# Tuning a minibinder against RNA polymerase sigma factor SigV

The target is RNA polymerase sigma factor SigV from Bacillota.

Target sequence: MSSYFVYKEEVILKKLVIKAIKGDTESFTTLLNSKKEDLYRIAYSYVHNEQDALDIIGEAVYKAYISINKLNHPEYFNTWLIRIVINCSINFINKSKKTLYLDNETIENFKDEEINIFENIDLKEALEKLDYNYKTVITLRYFQDLKLKDISDILDIPLSTVKTRLYKAIEFLQIELKEGESFEK

Starting binder sequence: MKKILKKIYKKYKKKFKKRLERLIARIAKRLKKKGDDKQAEVFIKLLESFLDDIFEERFEKKLKKLKKR

Modelled complex:
């Protein structure tokens, strides 16, 4: 019974993806609306700043729009979109680092404190300190509940590398939190 | 409480709109270089609305947390 509902939803989404591949803007918009929360959470996990996350989402949606006609397998739409958001998030962070450390120090004191009040938790703070390669894997595994093989496909890295990065990310978080919090594997 | 919430909303909305305008201008410029100005205009309006919806939904969630303390 539950598999029937999952199957029906997959069929509906596949039809929308096929239409969007053919240039139907309404179908593309409907797909994006269904992924809205997921896109925000992924981008926010990298930058922990609402305005930066929205900039990342805008760039990612643009890149998805100009390239969706190149998606050969409609069933990979979700994985494909997540990869675009991750790449845009990493690019944003790299550009911010190259632009200026001075600007980051000055601006962060005035802006991020207000936003972090609503979404700031010990785990989120520890995740912010992780290198991006490790943050990506743990975010996809525990916040998007993706299986390790799916993460391997999204990031285009070996499954063994996914496992290694995940275990090292968990080890770092255990040390950083100091309270022995356990993460489900 | 409503007076304070309106001030907070206006502050966040103003910052969002300023950044949104810059983002939209950059994307519009890239799309116009690719041709079809009419389709580009449709997409730009949809992108703007999509990002505005995310902002409003996130602000609503902040309001709910404040009311619960």
């Amino acid at each position: 019974m539950s598999s029937y509902f999952v199957y029906k939803e997959e069929v509906i989404l596949k039809k929308l993806v096929i239409k969007a591949i053919k240039g139907d803007t309404e179908s593309f918009t409907t797909l994006l609306n269904s992924k809205k929360e997921d896109l925000y959470r992924i981008a926010y996990s990298y930058v922990h700043n609402e305005q930066d996350a929205l900039d990342i989402i805008g760039e990612a949606v643009y890149k998805a729009y100009i390239s969706i006609n190149k998606l050969n397998h409609p069933e990979y739409f979700n994985t494909w979109l997540i990869r675009i958001v991750i790449n845009c998030s990493i690019n944003f962070i790299n550009k911010s680092k190259k632009t200026l450390y001075l600007d980051n120090e000055t601006i962060e004191n005035f802006k991020d404190e207000e936003i972090n009040i609503f979404e700031n938790i010990d785990l989120k703070e520890a995740l912010e300190k992780l290198d991006y390669n490790y943050k990506t894997v743990i975010t996809l595994r525990y916040f998007q509940d993706l299986k390790l093989k799916d993460i391997s496909d999204i990031l285009d890295i070996p499954l063994s590398t996914v496992k290694t990065r995940l275990y090292k990310a968990i080890e770092f978080l255990q040390i950083e939190l100091k309270e022995g919090e356990s993460f489900e594997k | 409480m409503k007076k304070i919430l309106k001030k907070i909303y206006k502050k966040y909305k103003k910052k969002f709109k300023k950044r949104l305008e810059r983002l939209i201008a950059r994307i519009a410029k890239r799309l116009k270089k690719k041709g079809d100005d009419k389709q580009a205009e449709v997409f730009i309006k949809l992108l703007e609305s999509f990002l505005d919806d995310i902002f409003e939904e996130r602000f609503e969630k902040k309001l709910k947390k404040l009311k619960k303390r």

Every structure and every effect on binding described here comes from computation, not from experiment.

## Candidate 1

Mutating the binder's lysine 15 to isoleucine, isoleucine 27 to valine and phenylalanine 50 to leucine is predicted to make it neither more nor less potent. The starting design remains the reference, the best design so far and the basis for each new candidate.

Ile15 rests against the target's Gln51, which the lysine only grazed. Val27 still meets the target's Tyr62, and Leu50 keeps the phenylalanine's partners on the target: Leu32, Asn33, Lys36 and Val61. Smaller hydrophobic side chains seem adequate at both sites.

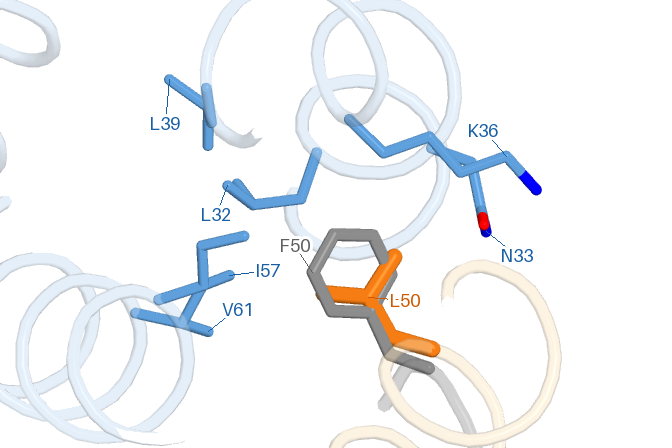
Phenylalanine 50 to leucine near the target's Leu32, Asn33, Lys36 and Val61, with the old side chain gray, the new one orange and target residues blue. Only one of the repeated predictions is pictured each time, with dashes for its possible hydrogen bonds; the description keeps to bonds found in a majority of the models.

## Candidate 2

Changing leucine 23 to threonine, glutamine 39 to asparagine and lysine 62 to arginine is predicted to be unfavorable for binding, so the reference stays.

Thr23 gains a hydrogen bond to the target's Asp55, but the shorter Asn39 loses one to the target's Tyr65. Arg62 preserves the salt bridge to the target's Glu50 while giving up packing on its Phe118. The binder's Phe55 also leaves the target's Leu54. These losses may outweigh the gains.

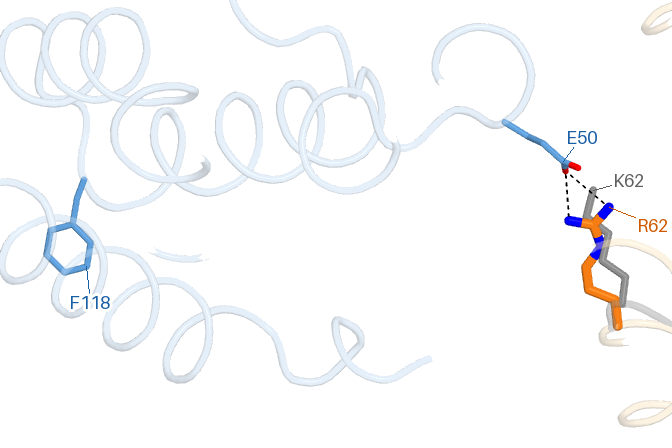
Lysine 62 to arginine, with the target's Glu50 and Phe118.

## Candidate 3

Arginine 30 to glutamate, isoleucine 54 to leucine and arginine 58 to glutamine together give a probable improvement in predicted binding. All three carry forward into the new reference.

On the first helix, Glu30 trades a salt bridge with the target's Glu59 for a hydrogen bond to its Tyr62, and still lies against that ring. On the second, Leu54 occupies the isoleucine's site among the target's Lys36, Tyr40, Leu54 and Ile57. Gln58 stays on the target's Tyr40 and hydrogen-bonds to its Glu37, replacing another salt bridge. Backbone hydrogen bonds also appear between binder residues 12 and 16 and the target's Gln51.

Exposed salt bridges are often worth little, and leucine suits a helix better than isoleucine, but no single mutation can be credited.

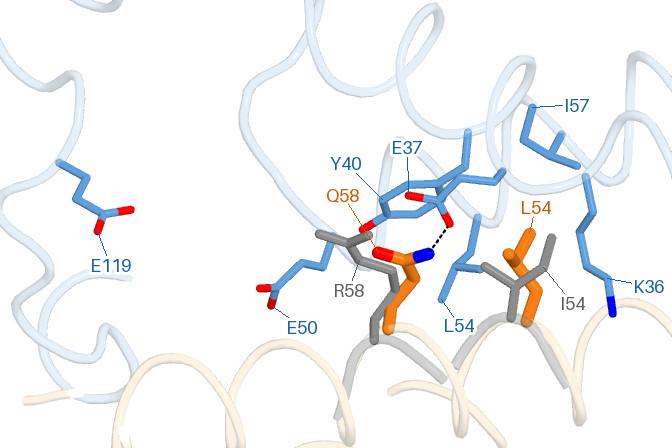
Isoleucine 54 to leucine and arginine 58 to glutamine, with the target's Lys36, Glu37, Tyr40, Leu54 and Ile57.

## Candidate 4

With arginine 19 to tyrosine, leucine 51 to serine and lysine 65 to asparagine, the binder is expected to bind far less avidly than the reference, which is kept.

The modelled complex is too uncertain to read new contacts from. In the reference, Arg19 pairs with the target's Asp52 and Asp55, and Leu51 covers its Ile57 and Gly58, while Lys65 has no steady partner. Tyrosine lacks the charge for the first role and serine the hydrophobic bulk for the second, so either could be responsible.

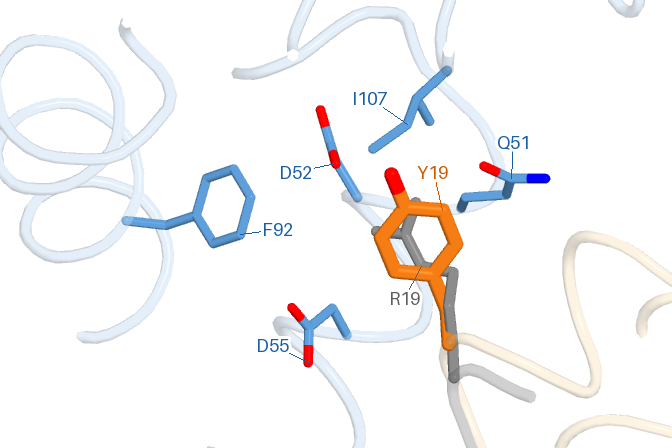
Arginine 19 to tyrosine, with the target's Gln51, Asp52 and Asp55.

## Candidate 5

Carrying aspartate 36 to methionine, phenylalanine 50 to leucine and aspartate 53 to glutamate, the binder is essentially unchanged in predicted binding. The reference stands.

Met36, in the loop between the helices, just brushes the target's Tyr65. The longer Glu53 reaches a salt bridge with the target's Lys36. However, Leu50 no longer touches the target's Val61, and the binder's Gln58 loses its hydrogen bond. Gains and losses plausibly cancel.

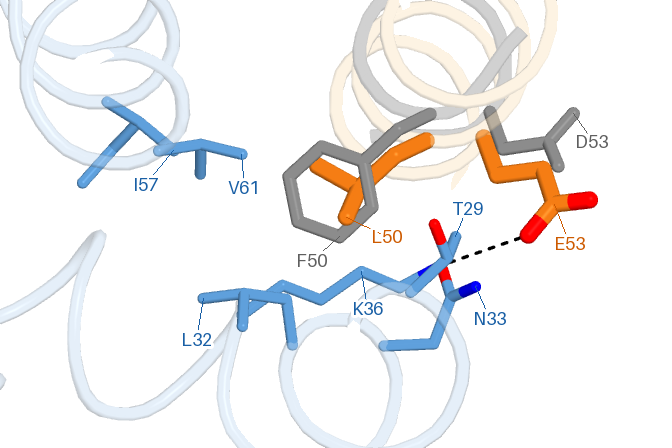
Phenylalanine 50 to leucine and aspartate 53 to glutamate, with the target's Leu32, Asn33, Lys36 and Val61.

## Candidate 6

Tyrosine 12 to phenylalanine, lysine 15 to arginine and phenylalanine 50 to methionine probably leave the binder holding the target about as tightly in the prediction. None is adopted.

Phe12 swaps a backbone hydrogen bond with the target's Gln51 for packing on its Ile115, and Arg15 moves from that same glutamine to a hydrogen bond with the target's Asn109. Met50 keeps the target's Leu32, Asn33 and Lys36 but misses Val61, so this site appears to accept a flexible hydrophobic chain too.

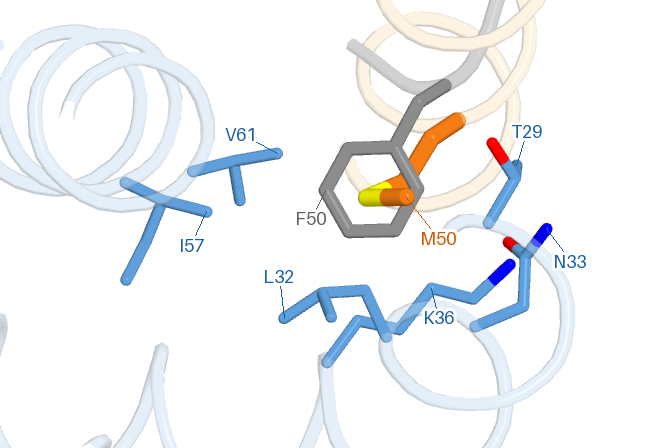
Phenylalanine 50 to methionine, with the target's Leu32, Asn33, Lys36 and Val61.

## Candidate 7

Mutating tyrosine 12 to glutamate, aspartate 36 to methionine and valine 42 to glutamate renders the binder more potent in the model. This candidate becomes the reference, with all three mutations.

Glu12 keeps the backbone hydrogen bond to the target's Gln51 and adds another to that residue, despite sitting near the like-charged Glu50 of the target. Met36 now lies on the target's Tyr65, offering a nonpolar surface that aspartate lacks. Glu42 packs against and hydrogen-bonds to the target's Thr25, which valine scarcely reached.

The gain may come from these additions at the edges of the interface. Met36 brought no net benefit in candidate 5, so it may depend on its companions or contribute little.

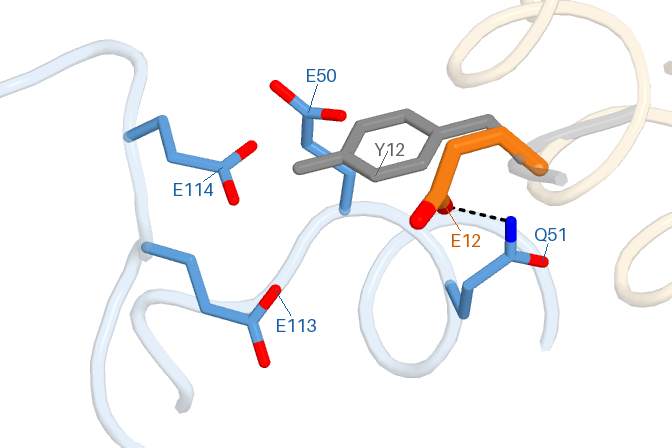
Tyrosine 12 to glutamate, with the target's Glu50 and Gln51.

## Candidate 8

The combination of phenylalanine 50 to glutamine, glutamine 58 to arginine and arginine 69 to valine is computed to be unfavorable for binding and is set aside.

Gln50 hydrogen-bonds to the target's Lys36 but abandons the phenylalanine's packing, and the binder's Glu57 loses its salt bridge to that lysine. Arg58 regains a salt bridge with the target's Glu37, but also approaches its positively charged Arg41. Position 69 has no steady contact either way. Since leucine and methionine were tolerated at 50, a polar group there is a likely cost, though Arg58 may share the blame.

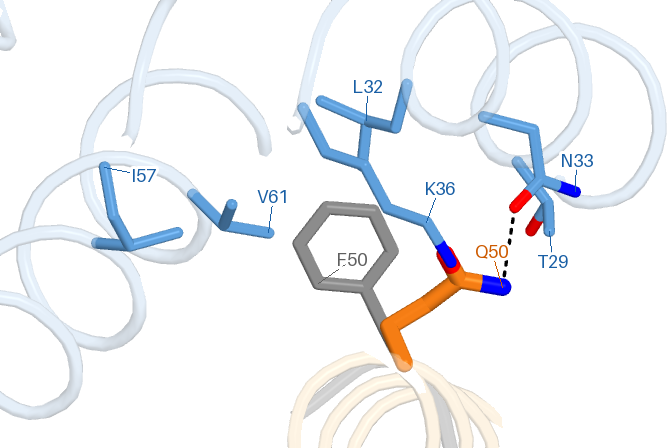
Phenylalanine 50 to glutamine, with the target's Leu32, Asn33, Lys36 and Val61.

## Candidate 9

Lysine 62 to alanine, lysine 65 to glutamine and leucine 66 to alanine amount to a probable wash for predicted binding. The reference is retained.

Ala62 gives up the salt bridge to the target's Glu50, while Gln65 removes a positive charge near its Lys124. Neither leucine nor alanine at 66 has a steady partner. Either the electrostatic changes offset each other, or this end of the second helix matters little.

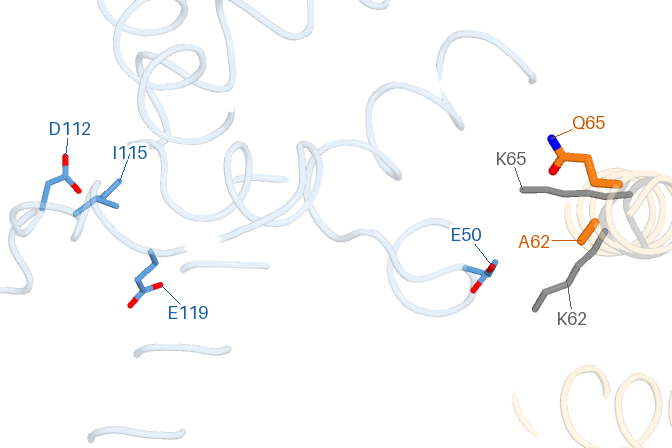
Lysine 62 to alanine and lysine 65 to glutamine, with the target's Glu50, Asp112, Ile115 and Glu119.

## Candidate 10

With isoleucine 8 to valine, glutamate 12 to alanine and lysine 62 to tyrosine, the binder is predicted to bind about as avidly as the reference, which stays in place.

Val8, like the isoleucine, makes no steady contact. Ala12 retains the backbone hydrogen bond to the target's Gln51, losing both the additional bond and the unfavorable closeness to its Glu50. Tyr62 of the binder forfeits the lysine's salt bridge. Neither the glutamate at 12 nor the lysine at 62 looks essential.

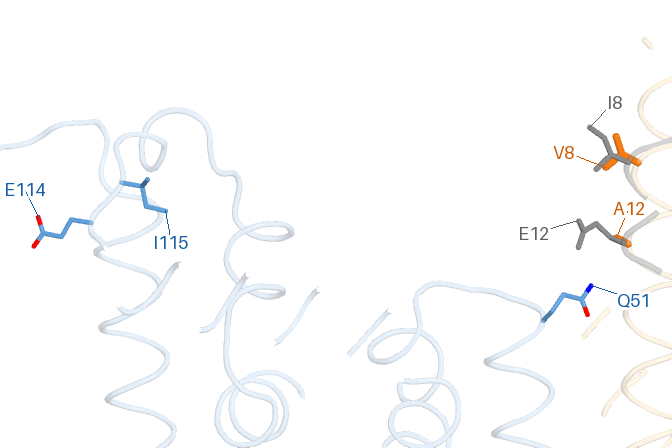
Glutamate 12 to alanine and isoleucine 8 to valine, with the target's Gln51, Glu114 and Ile115.

## Candidate 11

Carrying glutamate 30 to glutamine, leucine 47 to arginine and lysine 62 to arginine, the binder is severely impaired in predicted binding. The reference holds.

No reliable pose emerges. In the reference, Leu47 sits on the target's Gly58 and Val61, a nonpolar surface where a long, charged arginine would be hard to accommodate. It is the leading suspect, because glutamine could still hydrogen-bond to the target's Tyr62 and arginine at 62 kept the lysine's salt bridge in candidate 2.

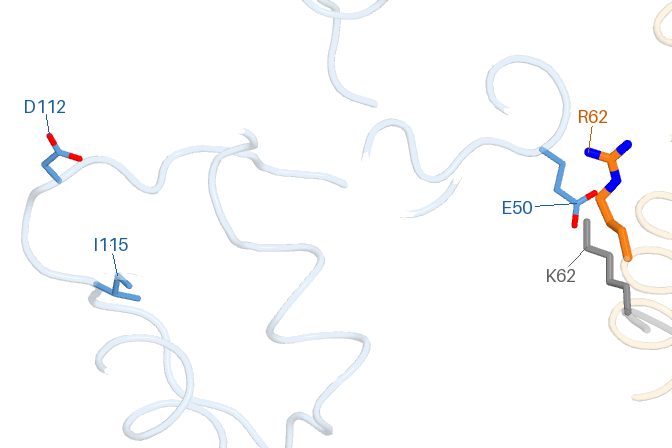
Lysine 62 to arginine, with the target's Glu50, Asp112 and Ile115.

## Candidate 12

Glutamate 12 to phenylalanine, glutamate 30 to arginine and phenylalanine 50 to methionine probably leave the binder attached less tightly, according to the model. They are not kept.

Phe12 exchanges its hydrogen bonds to the target's Gln51 for packing on its Ile115, and Met50 again misses the target's Val61. Arg30 loses the hydrogen bond to the target's Tyr62 and pairs with its Glu59, while the binder's Arg26 loses its own bridge to that glutamate. Phe12 and Met50 were tolerated in candidate 6, which points tentatively to Arg30, though the reference has since changed.

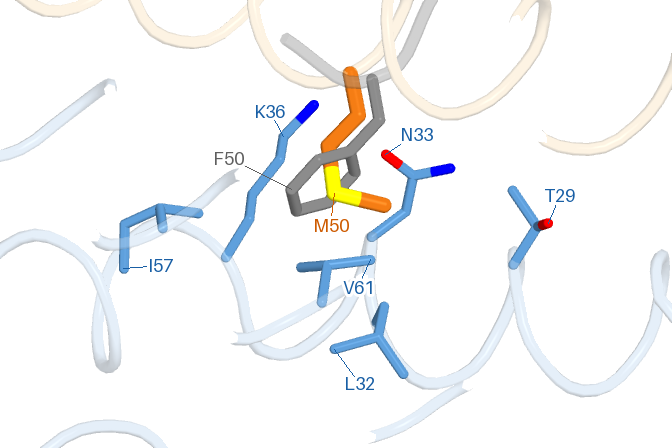
Phenylalanine 50 to methionine, with the target's Leu32, Asn33, Lys36 and Val61.

## Candidate 13

Changing arginine 26 to aspartate, glutamate 30 to methionine and phenylalanine 55 to leucine is predicted to render the binder much less potent, so the reference continues.

Asp26 breaks the salt bridge to the target's Glu59 and puts a negative charge opposite an acidic surface. Met30 still packs on the target's Tyr62 but loses the hydrogen bond. Leu55 keeps contact with the target's Leu54. The binder's Glu12 also lets go of the target's Gln51, so the first helix loses polar anchors at both ends, which its extra packing apparently cannot replace.

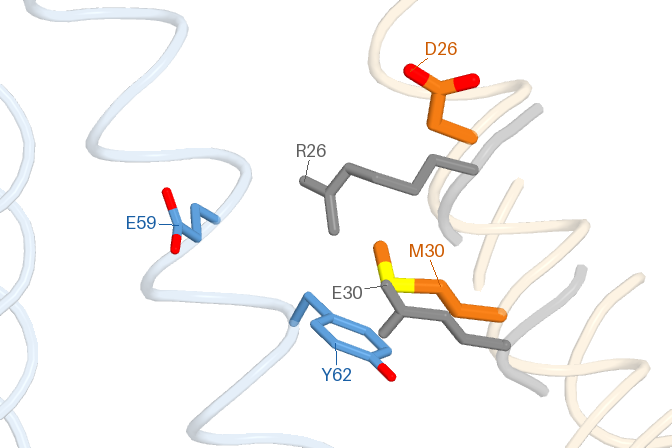
Glutamate 30 to methionine and arginine 26 to aspartate, with the target's Glu59 and Tyr62.

## Candidate 14

Lysine 15 to serine, leucine 54 to proline and glutamine 58 to phenylalanine are together highly unfavorable for predicted binding. The reference is unchanged.

The binder's placement is uncertain, so only the old contacts offer clues. Proline probably disrupts the second helix just where leucine nestles among the target's Lys36, Tyr40, Leu54 and Ile57. In addition, Phe58 cannot hydrogen-bond to the target's Glu37, and Ser15 offers little surface to its Gln51.

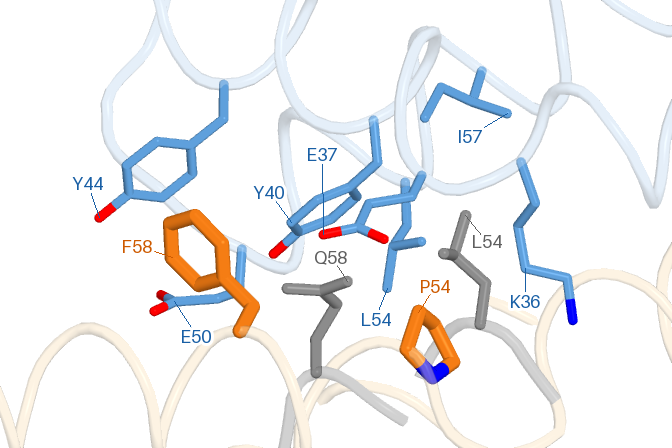
Leucine 54 to proline and glutamine 58 to phenylalanine, with the target's Lys36, Glu37, Tyr40, Leu54 and Ile57.

## Candidate 15

Phenylalanine 43 to aspartate, phenylalanine 55 to lysine and lysine 62 to valine bring a probable, and large, impairment of modelled binding. All are discarded.

The model settles on no trustworthy arrangement. In the reference, Phe43 lies against the target's Val61, Tyr62 and Tyr65, and Phe55 against its Leu54. Charged groups are costly to bury on such surfaces. They are likelier culprits than Val62, since binder position 62 has already tolerated alanine and tyrosine.

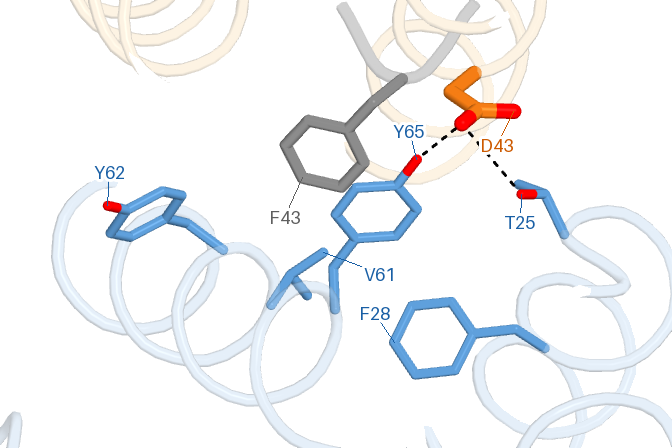
Phenylalanine 43 to aspartate, with the target's Val61, Tyr62 and Tyr65.

## Candidate 16

The binder with leucine 31 to methionine, lysine 34 to serine and arginine 69 to histidine is expected to bind about as avidly as the reference, and does not replace it.

Met31 keeps the target's Tyr62 and extends to its Tyr65, while the binder's Met36 gains the target's Ile66. Ser34 drops only glancing contacts, and position 69 still has no steady partner. More packing at this edge brings no evident net benefit.

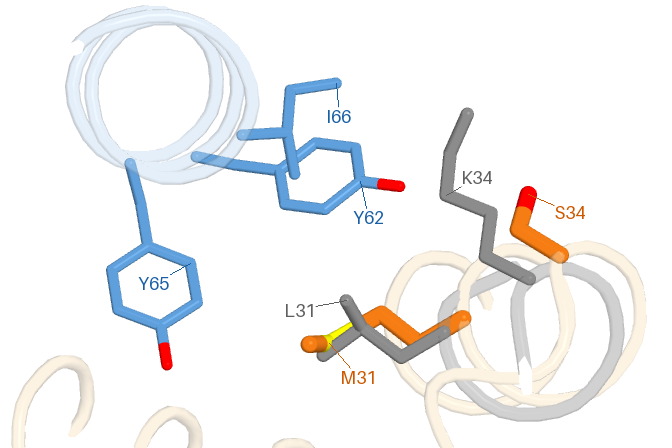
Leucine 31 to methionine and lysine 34 to serine, with the target's Tyr62, Tyr65 and Ile66.

## Candidate 17

Carrying leucine 23 to methionine, leucine 46 to glycine and phenylalanine 50 to leucine, the binder shows about the same predicted binding. The reference is kept.

Met23 adds the target's Asp55 to its contact with the target's Gly58. Gly46 largely gives up the target's Thr29, and Leu50 releases its Val61. Glycine usually weakens a helix, and the contacts do not clearly explain why it is tolerated here.

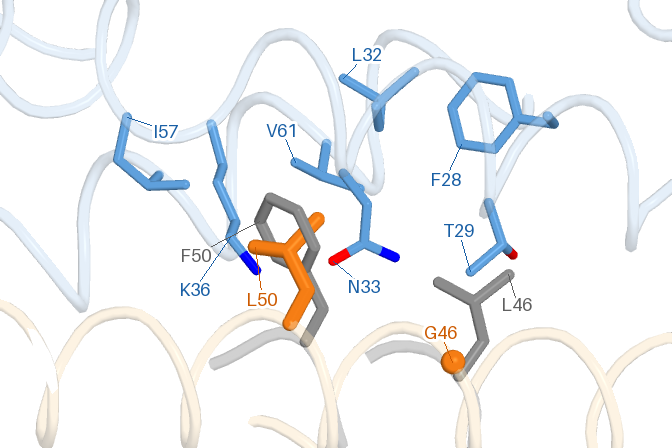
Phenylalanine 50 to leucine and leucine 46 to glycine, with the target's Thr29, Leu32, Asn33, Lys36 and Val61.

## What the target wants from a binder

The best design overall is candidate 7, which has a confidently modelled interface and is predicted to bind better than the start. It combines Glu30, Leu54 and Gln58 from candidate 3 with Glu12, Met36 and Glu42.

Final binder sequence: MKKILKKIYKKEKKKFKKRLERLIARIAKELKKKGMDKQAEEFIKLLESFLDDLFEEQFEKKLKKLKKR

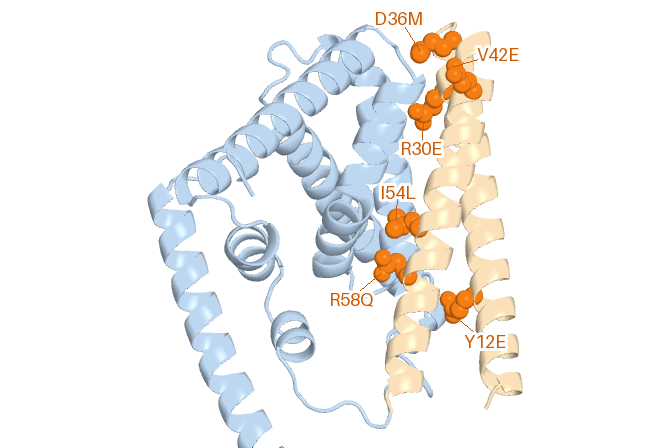
The final complex, with the target pale blue, the binder pale orange and side chains that differ from the start as orange spheres.

The predictions favor a hydrophobic face on the binder's second helix, made of Phe43, Leu47, Phe50, Leu51, Leu54 and Phe55. It covers the target's Leu32, Tyr40, Leu54, Ile57, Gly58, Val61, Tyr62 and Tyr65. Binder position 50 also accepts leucine or methionine.

Around that face, they favor arginines at binder positions 19 and 26, opposite the target's Asp52, Asp55 and Glu59. The better designs also place hydrogen-bonding side chains at 30, 42 and 58, facing the target's Tyr62, Thr25 and Glu37, respectively. Binder positions 8, 12, 34, 62, 65, 66 and 69 appear more permissive.

Because mutations were always tested in groups, individual roles remain inferences. With that caution, the predictions favor avoiding charged or polar residues in the hydrophobic face, proline within the second helix, and loss of positive charge opposite the target's acidic patch.